# Mutating a minibinder against a DUF305 protein

A methionine on a target loop meets a cluster of side chains from the starting binder's second helix. The target is a DUF305 domain-containing protein from Actinomycetes, and the binder is a helical minibinder of 71 residues. All structures and binding effects here are computed predictions, with no experimental measurements behind them.

Target sequence: MTALLLVGLLAACQQGPPPPPPPSPATTSQTGYGPTERAFVELAISTGEQAVKLVGLTGRDDLKRNRATELTELRKLLDAPYADNHAGHDMPGMPTDAEIALAATSEEARDQFVRAHLTESLEVLRSAKQAITHPPTAAVVELMERHRTEELAAG

Starting binder: MTKEEFMEKYGLSEYEYEILRKYLRFQLGDKEEAIDKFLDAIADNPEVDKRQMKHAVVLMYLVNAAMEARQ

Predicted complex (target, then binder):
């Protein structure tokens, strides 16, 4: 019941996929747009803005179109102006400035970082799906998850 | 285990590590030695891998946002 019941990590170890996080006010009582949804949307916009730079170096129009569509839908969810200085800059699936710079000079690095973006952001979306209860936000999560699945199948 | 060793073991950025510590502060209180011991226990568990840790960090990021809003 102790420190090991900081549950997300222990349960992930013992049961395979991690269990959902403990109930929060947004999870237990409401399906409205709350701090969890705002945190996700801000993370997803930060990730998507970096992803646009990376996929812009490819010849893959599906990636370019899908990132643009996702950013449009994510921005519709914002309840306040988006600030460019977000917590998501070093999160899984988010291309870094260093990676983008290297991808611009190396096709091998570019392809590696594109694949890392696709696989890691898909996992982020699957994790976020467990915590998101606001139906319009969940619909965008599902759209993005579908895009990643299609993009991985095409490449 | 040091912070640097923990981060290397699980492939965590500084930012991801801070998310994990913030989550543990919400759960265990602001007791850095207790948090360090908990992280050692995680690292001693051979079933915790990088993939599971990355999933957990995303969930912690989301939970942290909800917990901060309650303060």

That methionine is target M91, contacted by binder Y15, E16 and I19. Binder helix 4 lies across the target helices bearing A39, F40, L43, E123 and S127. Mutations always refer to the binder, and each variant is compared with the parent sequence, the best design up to that point.

## 1. L28M + K54F + A66T

With L28M + K54F + A66T, predicted affinity falls sharply. In the parent, K54 on helix 4 rests against target P92, while L28 and A66 only graze the target. The variant cannot be placed reliably, and no single mutation can be blamed. The starting design remains the parent sequence.

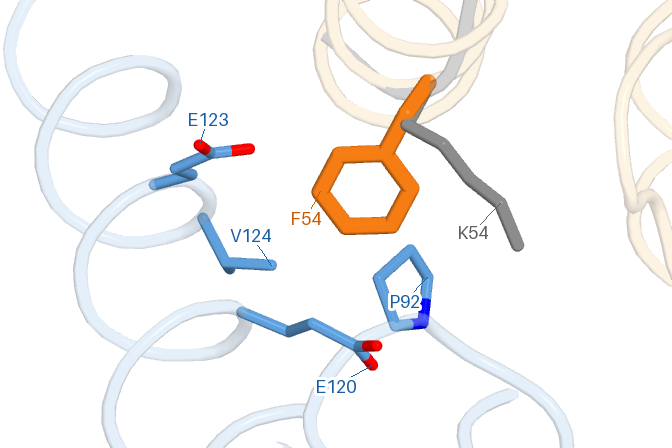
K54F laid onto the parent's pose, with the old side chain in gray, the new one in orange, and target P92, E123 and V124 in blue. These views use one predicted model apiece and draw its polar contacts as dashes; the text goes by what most predictions agree on, which may be fewer bonds.

## 2. Y61F

Y61F underperforms in silico. On helix 4, Y61 hydrogen-bonds to the backbone of target A39 and lies against A39 and L43. Phenylalanine keeps the packing but loses the bond, and the binder shifts. The hydroxyl probably helps fix the ring in place, and tyrosine stays.

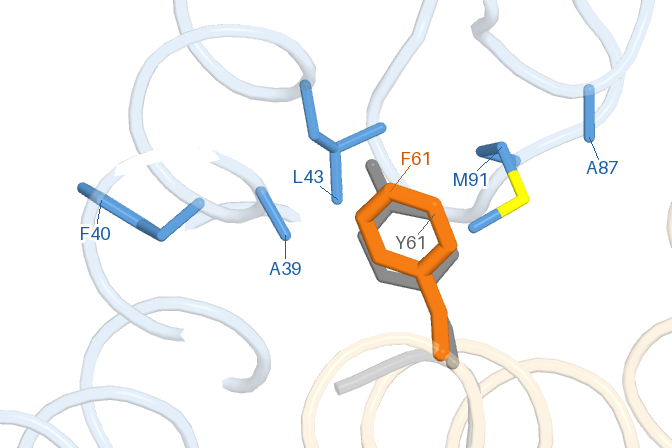
Y61F beside target A39, F40 and L43.

## 3. I19M

Predicted affinity decreases with I19M. Isoleucine on helix 2 contacts target M91, whereas methionine finds no lasting partner and the pose moves. Both are hydrophobic, so the stiffer, branched shape of isoleucine may be what suits this spot.

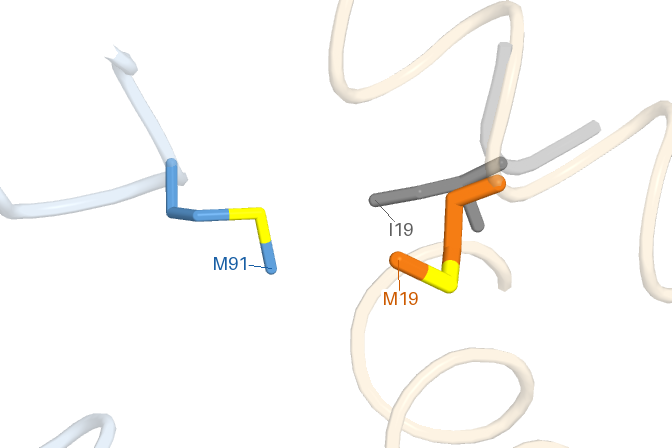
I19M near target M91.

## 4. L62Y

The L62Y variant is expected to be a weaker binder. L62 on helix 4 sits among target T36, A39, F40 and A128. Tyrosine reaches the same residues, but from a displaced pose. This largely nonpolar patch may accommodate leucine more easily than a bigger ring with a polar tip.

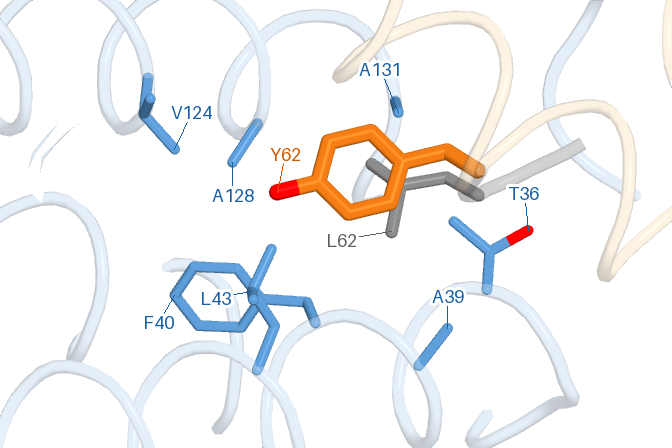
L62Y among target T36, A39, F40 and A128.

## 5. Y15S

Y15S lowers predicted affinity. The helix 2 tyrosine leans on target M91, while serine only brushes G88, H89 and D90. The binder moves, and its Y61 loses the hydrogen bond to target A39, suggesting that packing at the loop also helps position helix 4.

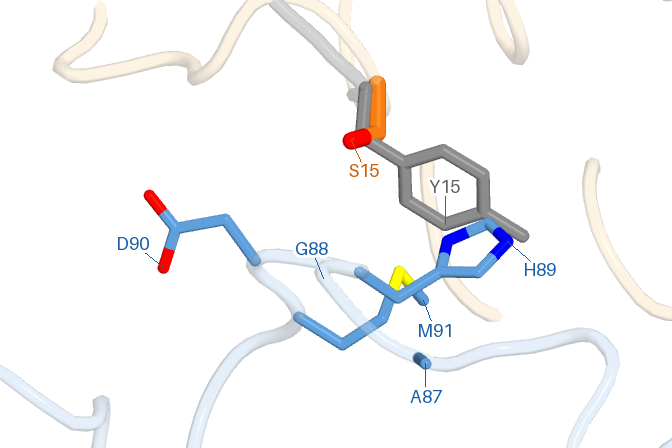
Y15S beside the target loop from A87 to M91.

## 6. K54V

K54V underperforms by a wide margin in silico. K54 contacts target P92 in the parent, and the variant has no dependable binding arrangement. Lysine's flexible hydrocarbon stem may fit against proline while leaving its charge in water. Neither valine nor the phenylalanine of variant 1 offers that combination.

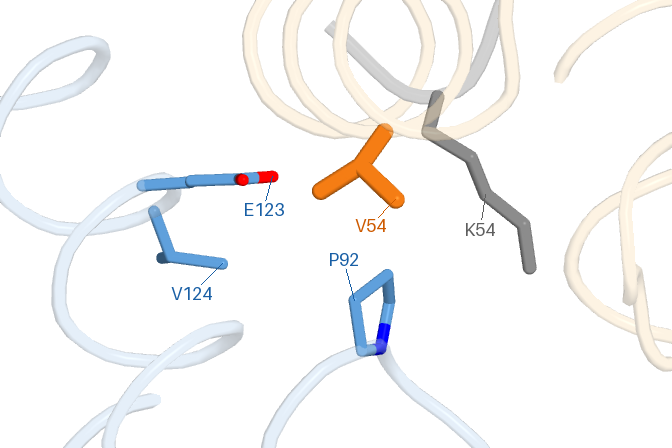
K54V near target P92, E123 and V124.

## 7. Y61N

Predicted affinity drops steeply for Y61N. Asparagine can form hydrogen bonds, but it probably lacks both the reach to the backbone of target A39 and the surface to cover L43. The modelled complex is too uncertain to show its contacts.

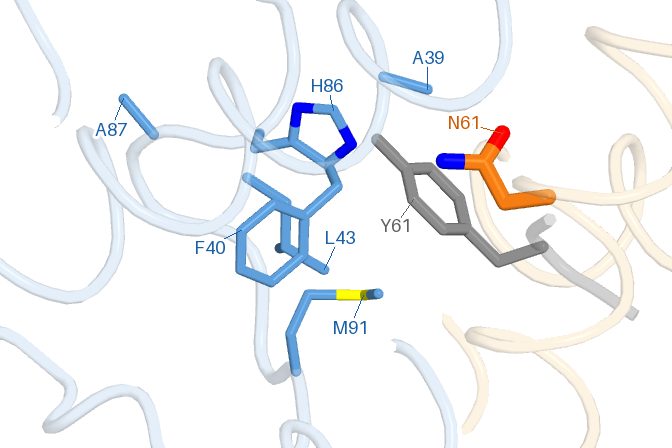
Y61N with target A39, L43, H86 and M91.

## 8. M53S

M53S is expected to bind much more weakly. M53 on helix 4 has no persistent target contact, yet the serine variant cannot be positioned with confidence. Interface contacts do not explain this; methionine may support the binder's own fold.

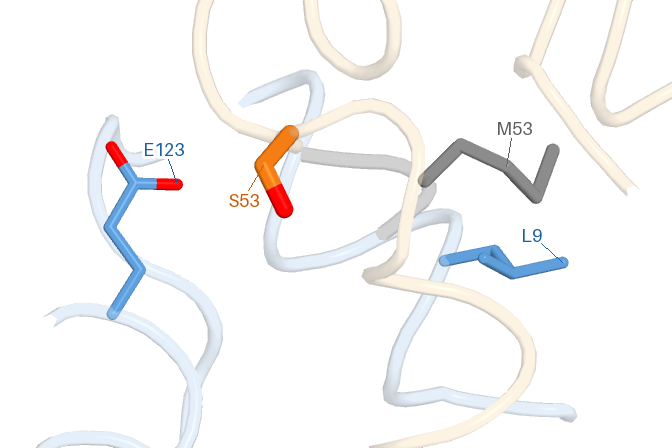
M53S laid onto the parent's pose, with target L9 and E123.

## 9. E47D

E47D leaves predicted affinity essentially unchanged. This loop glutamate skims target C13 and Q14, and the shorter aspartate keeps the charge without holding a contact. Those glancing interactions seem to contribute little, and the parent sequence is retained.

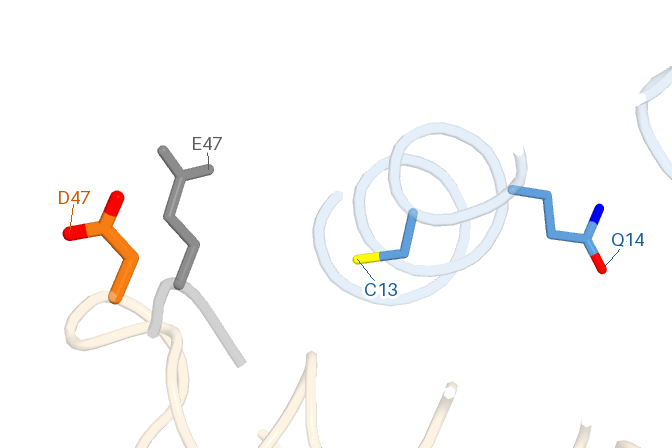
E47D near target C13 and Q14.

## 10. Y61I

For Y61I, the decrease in predicted affinity is large. No trustworthy pose shows whether isoleucine still reaches target A39 or L43. Since phenylalanine costs less than either isoleucine or asparagine, the aromatic ring appears to matter in addition to the hydroxyl.

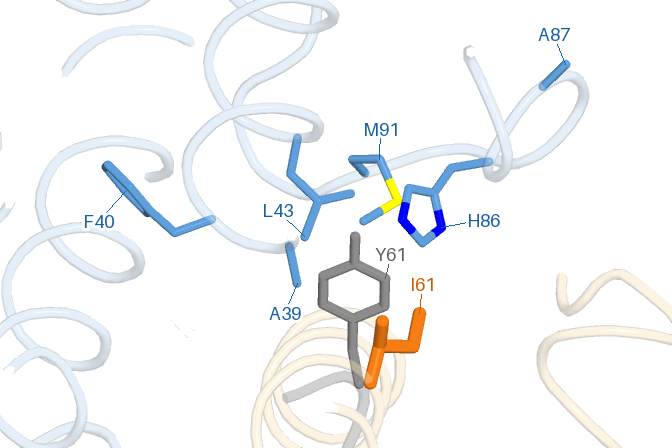
Y61I with target A39, F40, L43 and H86.

## 11. Y15E + H55W + L59F

Y15E + H55W + L59F strongly underperforms in silico. In the parent, Y15 contacts target M91, H55 touches target E123 and hydrogen-bonds to S127, and L59 also meets that serine. The variant's placement is unresolved. Charge beside M91 or crowding along helix 4 could be responsible, but the effects cannot be separated.

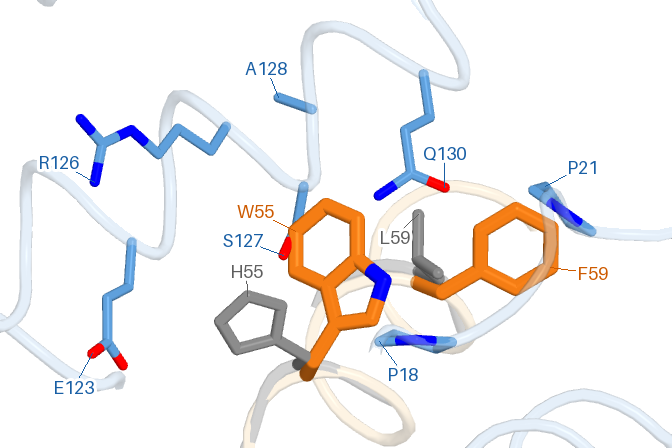
H55W and L59F laid onto the parent's pose, near target E123, R126 and S127.

## 12. Y23F + R51M + A65E

Predicted affinity falls with Y23F + R51M + A65E. R51 normally forms a salt bridge with target E123, while Y23 lightly touches target L6 and P22, and A65 skims target P35 and A39. Removing the ion pair or adding charge near nonpolar residues might hurt, though the new pose is too doubtful to tell.

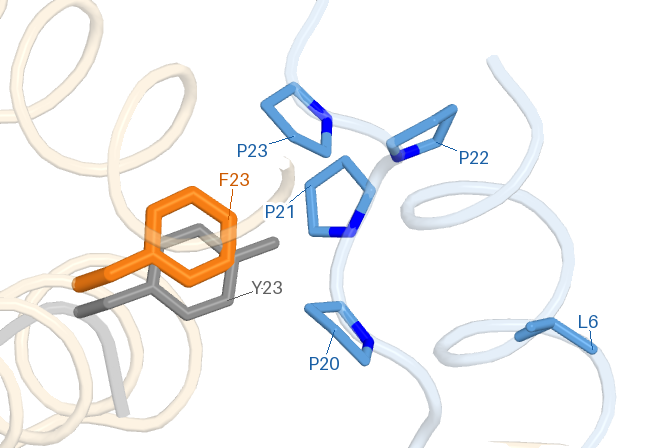
Y23F near target L6 and the prolines from P20 to P23.

## 13. I42V + M60V + Y61L

I42V + M60V + Y61L is expected to be a far weaker binder. M60 contacts target L9 in the parent, I42 has no regular partner, and the variant yields no reliable complex. Losing Y61 is a plausible cause given the earlier substitutions there, although this variant does not isolate it.

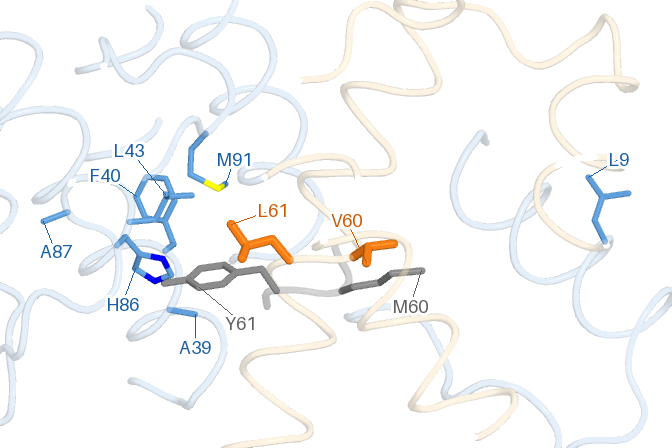
Y61L and M60V with target L9, A39 and L43.

## 14. R51G

R51G decreases predicted affinity. Glycine removes the salt bridge from the start of helix 4 to target E123, and the binder repositions. This supports a role for the charge pair, also removed in variant 12, though glycine may additionally loosen the helix.

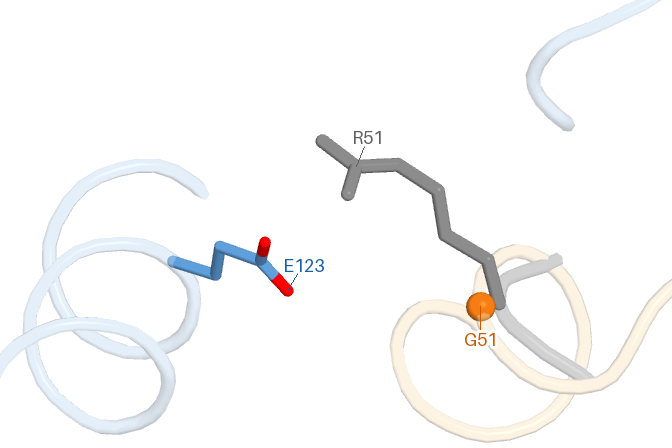
R51G beside target E123.

## 15. Q52K

Q52K performs about as well as the parent in silico. Q52 on helix 4 hydrogen-bonds to the backbone of target A12, while lysine settles on no target residue. That bond appears dispensable, but the mutation is not carried forward.

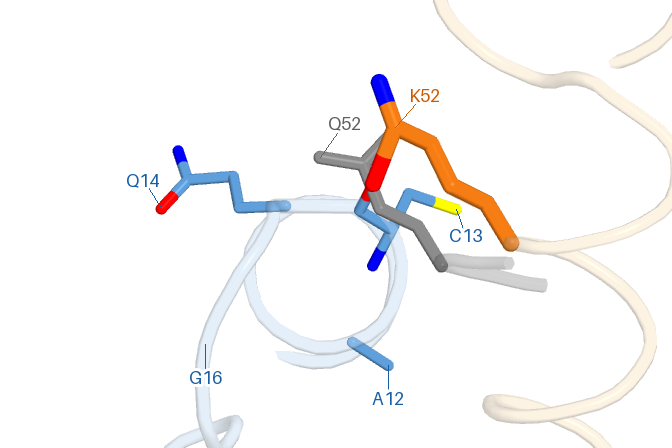
Q52K near target A12, C13 and Q14.

## 16. S13V + I19R + V63L

With S13V + I19R + V63L, predicted affinity falls substantially. In the parent, loop residue S13 hydrogen-bonds to the backbone of target D90, I19 meets target M91, and V63 has no stable contact. Valine lacks serine's hydroxyl, and arginine brings charge to a hydrophobic spot. Either could matter, but the variant's contacts are uncertain. The parent is still the starting design.

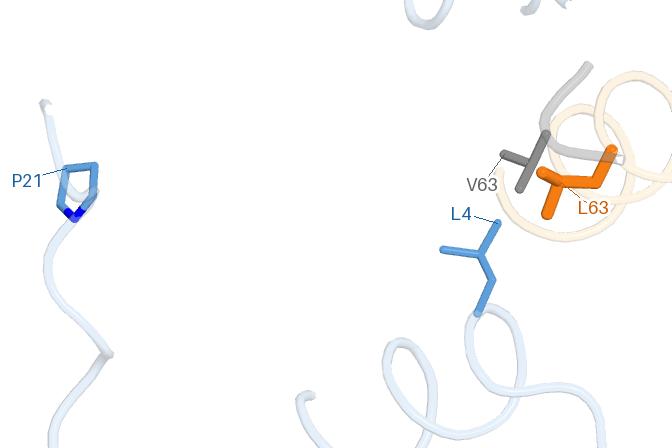
V63L near target L4 and P21.

## 17. E16M

With E16M, predicted affinity rises sharply. Glutamate on helix 2 contacts only target M91, whereas methionine lies along D90, M91 and P92. The pose adjusts, bringing binder I42 against target L10. A flexible nonpolar side chain probably covers the loop better, and removing a negative charge near D90 may also ease repulsion. This variant becomes the parent sequence.

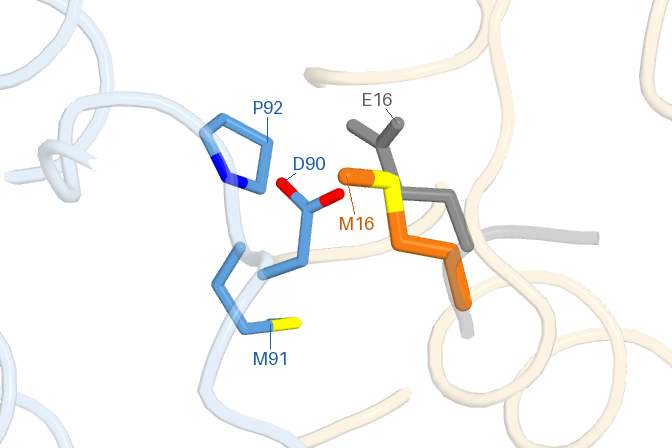
E16M beside target D90, M91 and P92.

## 18. H55N

H55N outperforms the new parent in silico. In that parent, H55 hydrogen-bonds to target E123 and S127 and presses against E123. Asparagine keeps just the bond to E123, while binder A65 gains contact with target P35. A smaller polar residue may let helix 4 seat better, consistent with the poor showing of the tryptophan-containing variant 11. H55N is carried forward with E16M.

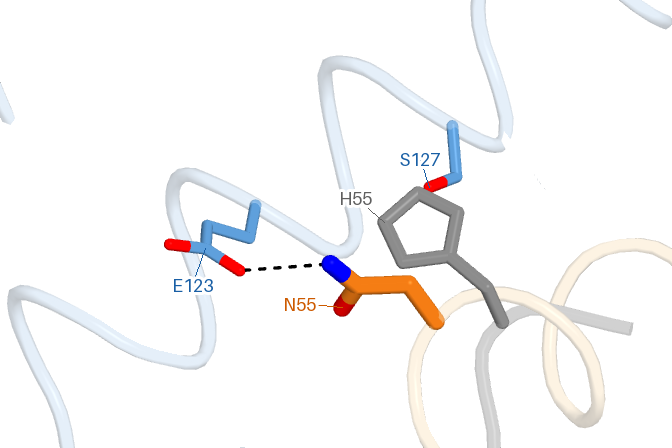
H55N with target E123 and S127.

## 19. I42V + V63A + M67L

I42V + V63A + M67L is expected to be a stronger binder. As the pose shifts, position 42 on helix 3 trades target L10 for L9. On helix 4, A63 meets target P23 where valine had no firm partner, and position 67 still makes no lasting contact. Smaller side chains may allow a closer fit, but none can be credited alone, and I42V also appeared in unsuccessful variant 13. All three mutations are kept.

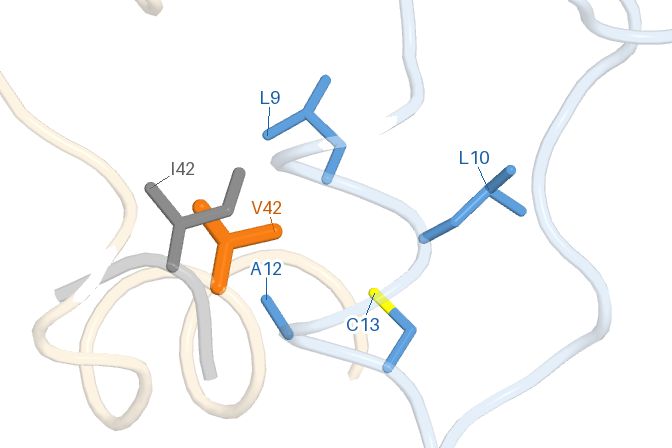
I42V near target L9, L10 and C13.

## The resulting design

The best design carries E16M + I42V + H55N + V63A + M67L. Its predicted affinity is far above that of the start, and its interface is modelled with confidence.

Final binder: MTKEEFMEKYGLSEYMYEILRKYLRFQLGDKEEAIDKFLDAVADNPEVDKRQMKNAVVLMYLANAALEARQ

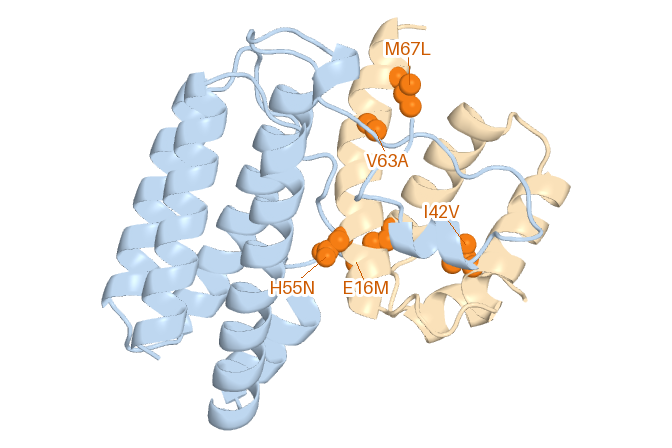
The whole final complex, with the target in pale blue, the binder in pale orange, and side chains that differ from the start as orange spheres.

## What this target wants from a binder

At the target loop around M91, the predictions favor aromatic and nonpolar cover from helix 2: tyrosine at 15, methionine at 16 and branched isoleucine at 19. Binder S13 adds a hydrogen bond to the backbone of target D90.

On helix 4, they favor tyrosine at 61, which in the final model hydrogen-bonds to target H86 and the A39 backbone while touching L43 and M91. Leucine at 62 suits the patch formed by target A39, F40 and A128, and lysine at 54 suits target P92. Target E123 is best met by arginine at 51 and a compact hydrogen-bond donor, asparagine, at 55. Smaller residues at 42 and 63 are supported only together with M67L.

The predictions argue against an acidic residue at 16, a small one at 15, methionine at 19, a bulky ring at 62, and replacing R51, K54 or Y61. They also favor keeping binder M53, even though it has no lasting contact with the target.